User: The target is an acylphosphatase from Lachnospiraceae: MNKKIRRRFCFKGHVQGVGFRYKTYYLAQKYNVTGWVQNEFDGSVTSEVQGDEVSVDLILQALFNDRYIRIDDMETKALPLEENERGFAMRN

The starting binder is a nanobody, numbered sequentially: DVQLVESGGGVVQPGGSLRLSCVASGYTYSIRIMGWYRQAPGKEREKVAHITKGGRTSYADSAKGRFTISRDESKNTVYLQMNSLRPEDTAAYYCRAISYPRSGEYWGQGTLVTVSS

Expert: All structures and outcomes here come from computer prediction, not measurement.

User: If you tried Arg96 to Ile, Pro101 to Arg and Ser103 to Glu in the binder, what would you anticipate?

Expert: A large predicted decline, with no reliable pose. In the baseline, these CDR3 positions all meet the target: Arg96 forms a salt bridge with Asp73 and hydrogen-bonds to Met74's backbone, Pro101 grazes Asp57, and Ser103's backbone hydrogen-bonds to Asp57. No single edit can be blamed.

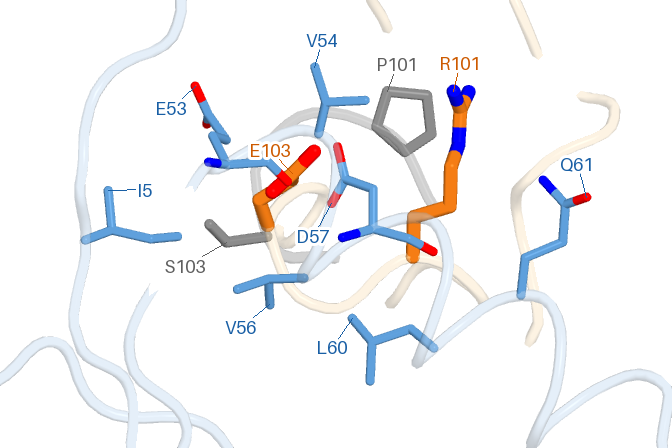
Ser103 to Glu and Pro101 to Arg, overlaid on the baseline pose near Glu53 and Asp57, with old side chains gray, new ones orange and target residues blue. Throughout, dashed lines are the polar contacts of just the one model drawn; the discussion ignores those that don't recur across predictions.

User: Do Arg96 to Gln and Ser103 to Asn leave binding better or worse?

Expert: Far worse, by prediction, and the pose is uncertain. Glutamine can hydrogen-bond but lacks the charge to pair with the target's Asp73, though Asn103 may also contribute.

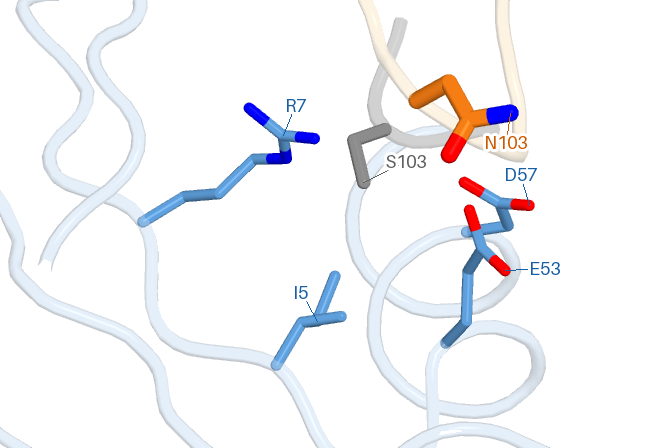
Ser103 to Asn, overlaid on the baseline pose near the target's Arg7, Glu53 and Asp57.

User: Does a variant with Ile33 to His and Thr52 to His outperform the baseline?

Expert: No, it is predicted to underperform badly, with no dependable placement. Ile33 in CDR1 rests against the target's Phe64 and Asp73, and Thr52 in CDR2 against Asp72. Bulkier polar rings may fit poorly there.

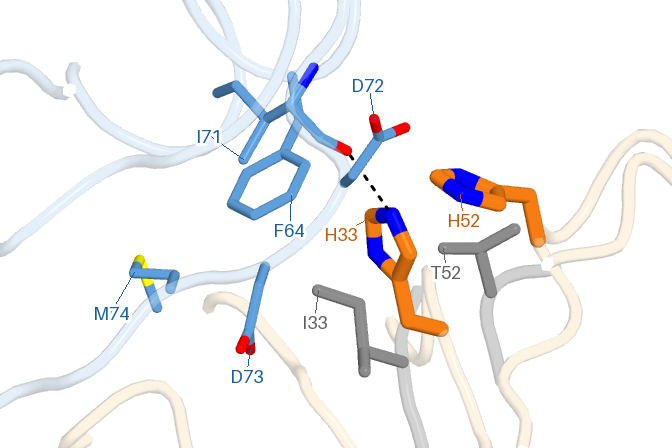
Ile33 to His and Thr52 to His, with the target's Phe64, Asp72 and Asp73.

User: Does Arg32 to Ile affect binding?

Expert: It seems to: predicted binding weakens, and the pose becomes unclear. Arg32 in CDR1 lies against the target's Phe64, which a shorter, branched side chain may struggle to reach.

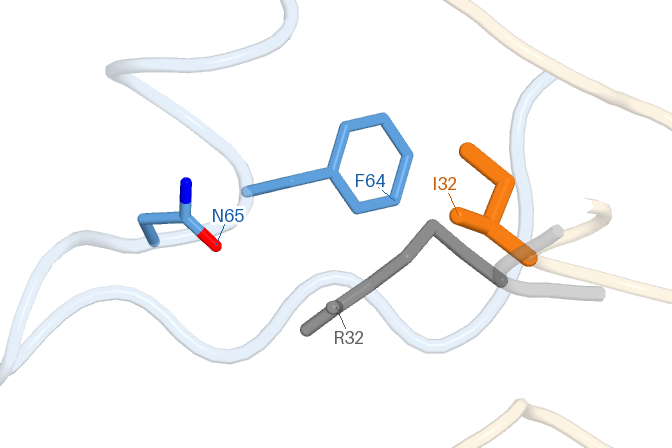
Arg32 to Ile, with the target's Phe64 and Asn65.

User: Does Arg96 to Asp lose or gain affinity?

Expert: It loses much of its predicted affinity, and no trustworthy pose emerges. This edit isolates position 96. A negative charge replaces the positive partner of the target's Asp73, probably turning attraction into repulsion.

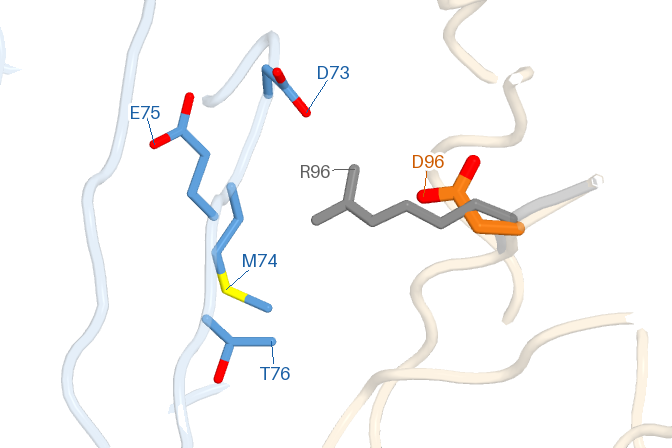
Arg96 to Asp, overlaid on the baseline pose near the target's Asp73 and Met74.

User: What would you anticipate from Ile33 to Trp with Tyr100 to Phe?

Expert: A predicted decline, with an unsettled pose. Tryptophan may crowd Ile33's spot by the target's Phe64 and Asp73. Phenylalanine keeps the ring that Tyr100 sets against the target's Leu60, Gln61 and Phe64, but drops the hydroxyl. Either edit could be responsible.

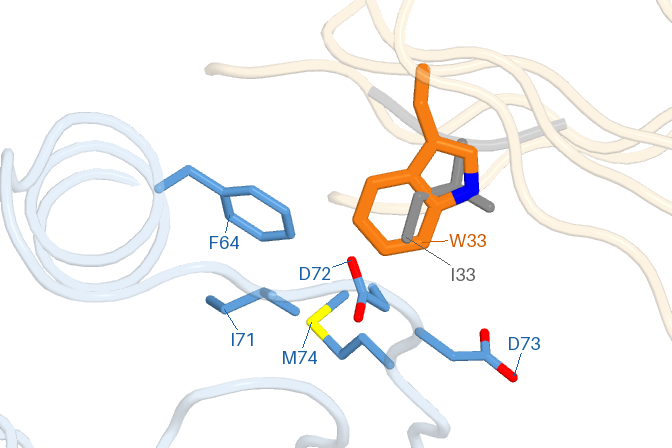
Ile33 to Trp, with the target's Phe64, Asp72 and Asp73.

User: Is binding better or worse with Arg56 to Lys and Arg96 to Trp?

Expert: Much worse in the prediction, without a credible pose. Arg56 in CDR2 forms a salt bridge with the target's Asp72, despite lying against the like-charged Arg70. Lysine preserves that charge, whereas Trp96 cannot form a salt bridge with the target's Asp73, making it the likelier cause.

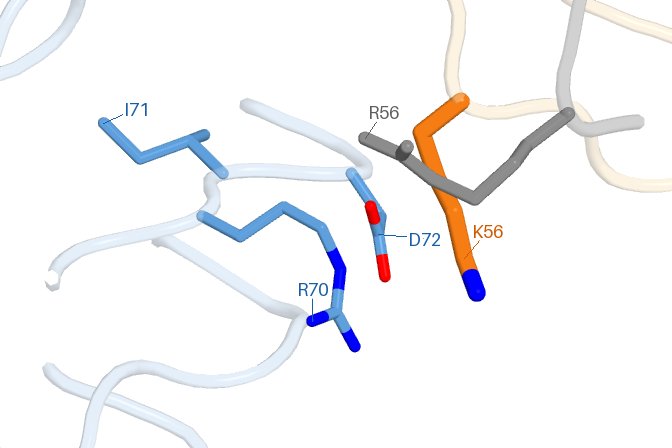
Arg56 to Lys, with the target's Arg70, Ile71 and Asp72.

User: Does Pro101 to Tyr outperform the baseline?

Expert: Yes, by a wide predicted margin, and it becomes the baseline. Like proline, tyrosine only brushes the target's Asp57. Elsewhere, Ile33 gains contact with the target's Asp72, while Tyr100 leaves its Phe64. These contacts don't explain the gain; removing proline's backbone constraint may let CDR3 settle better.

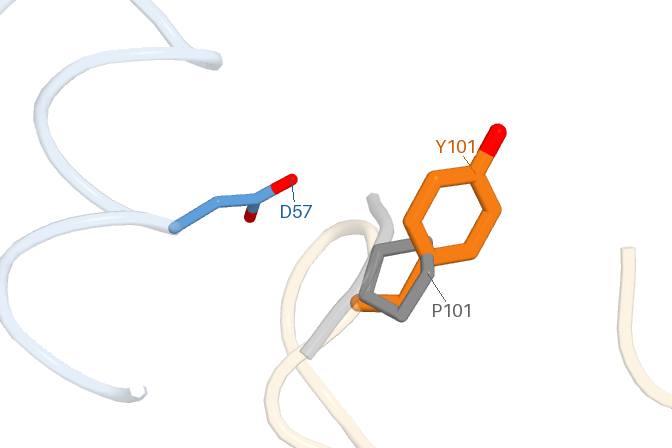
Pro101 to Tyr, with the target's Asp57.

User: Do Arg96 to Ile and Ser99 to Ile affect binding?

Expert: They seem to: predicted binding weakens sharply, leaving the pose in doubt. Ser99 only skims the target's Met74, so losing Arg96's bonds to Asp73 and Met74 is the more plausible cause.

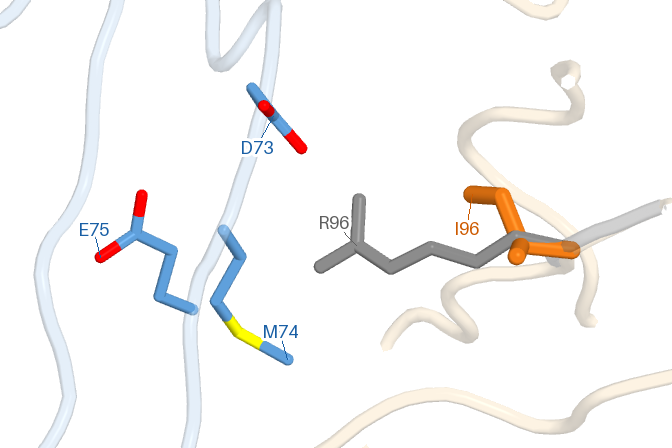
Arg96 to Ile, overlaid on the baseline pose near the target's Asp73 and Met74.

User: Does Lys53 to Val lose or gain affinity?

Expert: Neither, as modelled, so the baseline stays. Neither side chain at this CDR2 position touches the target consistently. Arg32 loses a hydrogen bond to the target's Asn65, at little apparent cost.

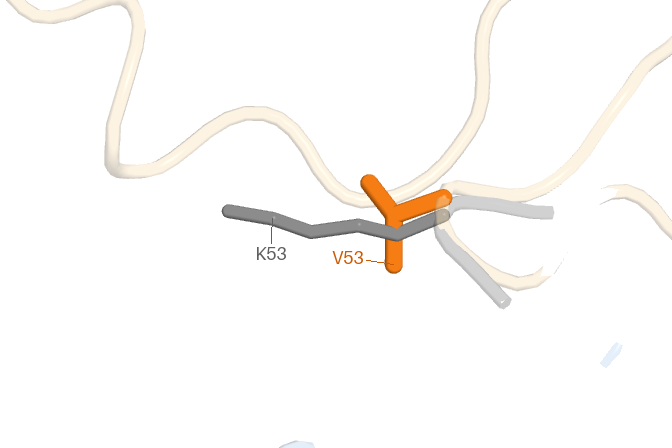
Lys53 to Val, with no target residue close enough to draw.

User: What would you expect from Arg102 to Gly with Gly104 to Val?

Expert: A predicted improvement, and both edits join the baseline. Arg102 leans on the target's Glu53 and bonds through its backbone to Asp57; Gly102's backbone bonds to Arg7 instead. Gly104 hardly meets the target's Met74, whereas Val104 nestles against Arg7, Leu60 and Thr76, and Ser103 loses contact with Arg7. Glycine's flexibility or valine's added surface could be helping.

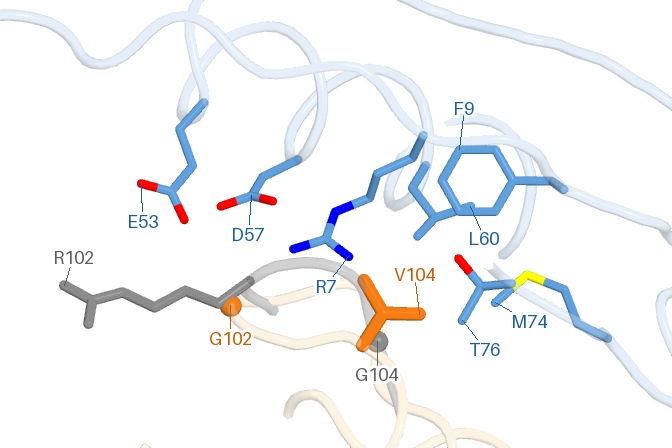
Arg102 to Gly and Gly104 to Val, with the target's Arg7, Glu53, Asp57, Leu60 and Thr76.

User: Does Arg32 to Tyr leave binding better or worse?

Expert: Worse, by prediction. Where arginine meets the target's Phe64, tyrosine contacts Leu60, Gln61, Phe64 and Met74, and hydrogen-bonds to Asp57 and the backbones of Asp57 and Gln61. But the binder shifts, breaking Arg56's salt bridge to the target's Asp72 and Arg96's bonds to Asp73 and Met74. Those losses may outweigh the local gains.

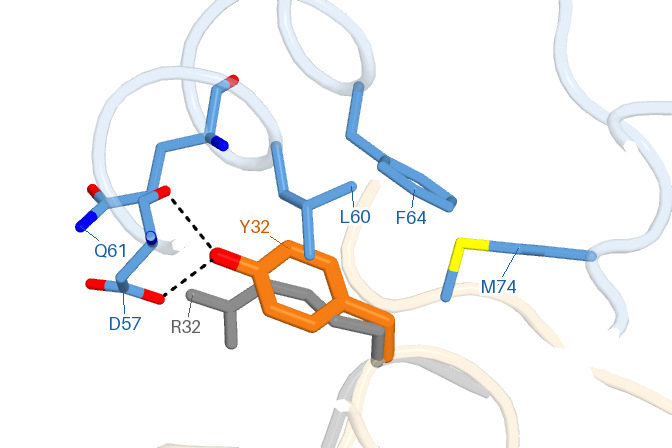
Arg32 to Tyr, with the old binder overlaid on the new pose, near the target's Asp57, Leu60, Phe64 and Met74.

User: Does combining Arg32 to Tyr, Lys53 to Val and Gly54 to Asn outperform the baseline?

Expert: No, it is predicted to underperform. Tyr32 again reaches the target's Asp57, Leu60, Phe64 and Met74. Positions 53 and 54, previously without stable contacts, now engage: Val53 touches the target's Phe64 and Asn54 hydrogen-bonds to its Asn65. However, the shifted pose separates Arg56 from the target's Asp72 and Val104 from its Leu60, which may cost more.

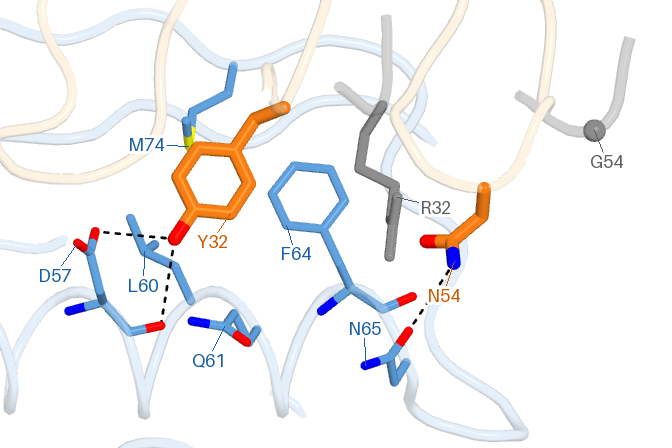
Arg32 to Tyr and Gly54 to Asn, with the target's Asp57, Leu60, Phe64 and Asn65.

User: Do Arg32 to His, Arg56 to Asn and Gly102 to Ala affect binding?

Expert: They seem to: modelled binding weakens greatly, with no convincing pose. Asn56 lacks the charge to pair with the target's Asp72, His32 alters the contact with its Phe64, and Ala102 may restrict the backbone that bonds to its Arg7. Their effects can't be separated.

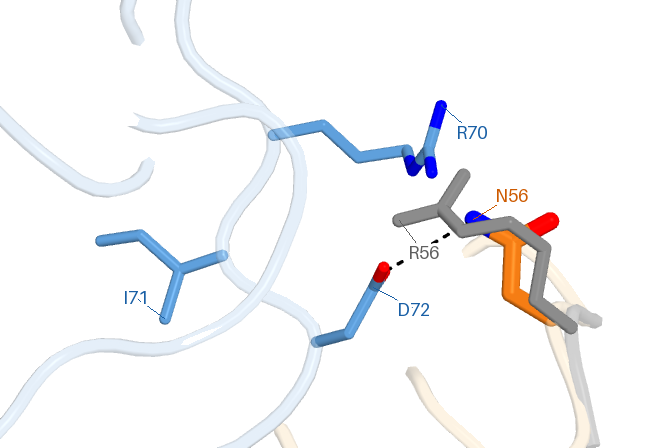
Arg56 to Asn, with the target's Arg70, Ile71 and Asp72.

User: Does a variant with Arg32 to Tyr, Ile98 to Val and Val104 to Gly lose or gain affinity?

Expert: It gains predicted affinity and becomes the baseline. Tyr32 extends beyond arginine's contact with the target's Phe64 to Leu60, Gln61 and Met74, and hydrogen-bonds to Asp57. Val98 keeps Ile98's contact with Met74, while Gly104 gives up most of valine's contacts.

The pose shifts, and His50 loses its hydrogen bond to the target's Asp72 backbone, but Tyr100's backbone gains one to Arg7 and both salt bridges survive. Since tyrosine alone is unfavorable, the smaller residues at 98 and 104 may give the binder room to accommodate it.

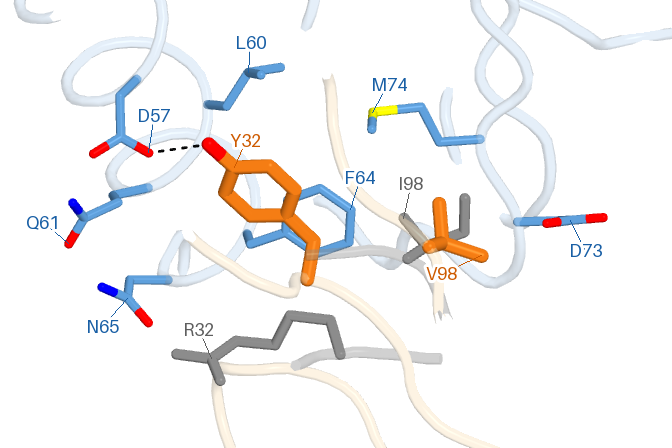
Arg32 to Tyr and Ile98 to Val, with the target's Asp57, Leu60, Gln61, Phe64 and Met74.

User: What would you anticipate from Tyr100 to Ala?

Expert: A steep predicted decline. Tyr100 now sits against the target's Phe9, Glu53, Asp57 and Leu60. Alanine retains the backbone bond to Arg7 and the Asp57 contact but loses the others, and gains elsewhere don't compensate. The large ring apparently matters for filling this site.

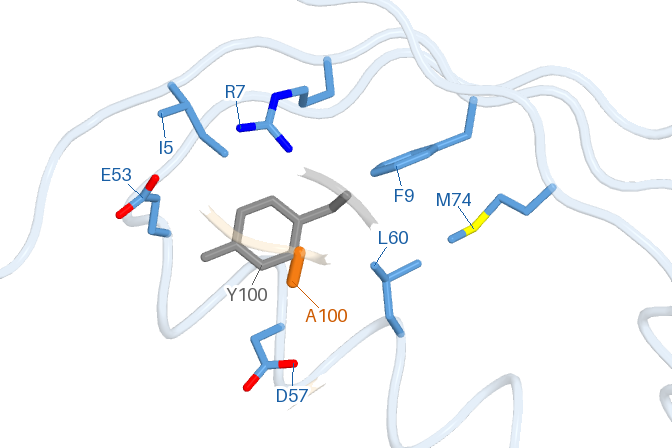
Tyr100 to Ala, with the target's Arg7, Phe9, Glu53, Asp57 and Leu60.

User: Which design is best overall?

Expert: The one carrying Arg32 to Tyr, Ile98 to Val, Pro101 to Tyr and Arg102 to Gly, with position 104 back to glycine. It is predicted to bind far better than the starting nanobody, with a confidently modelled interface.

Its sequence is: DVQLVESGGGVVQPGGSLRLSCVASGYTYSIYIMGWYRQAPGKEREKVAHITKGGRTSYADSAKGRFTISRDESKNTVYLQMNSLRPEDTAAYYCRAVSYYGSGEYWGQGTLVTVSS

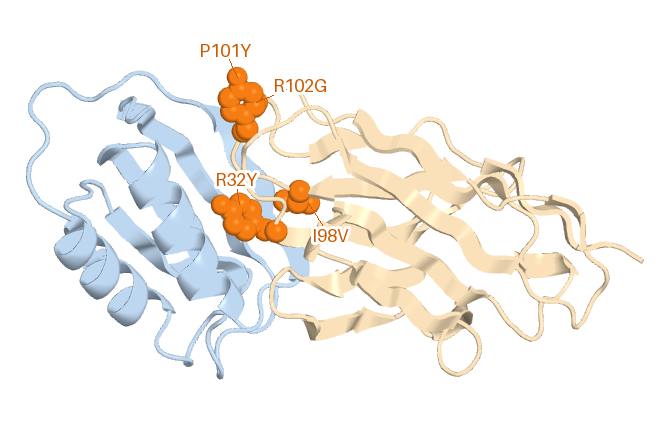
The final complex, with the target pale blue, the binder pale orange and side chains that differ from the start as orange spheres.

User: What does this target want from a binder?

Expert: The predictions favor positive partners for its Asp72 and Asp73, supplied by the binder's Arg56 and Arg96. Evidence is firmer for Arg96, as Arg56 never changes alone. They also favor aromatic side chains around the target's Leu60: Tyr100 toward Phe9, and Tyr32 toward Phe64 and Asp57, the latter only alongside smaller residues at 98 and 104.

Compact, nonpolar Ile33 and Val98 suit the target's Phe64 and Met74. In CDR3, tyrosine is preferred to proline at 101, and the backbones of Tyr100 and Gly102 bond to the target's Arg7.

The predictions argue against replacing Arg96, cutting Tyr100 down to alanine, and, less certainly, adding bulk at 33 and 52. New contacts don't appear to pay when they cost a salt bridge.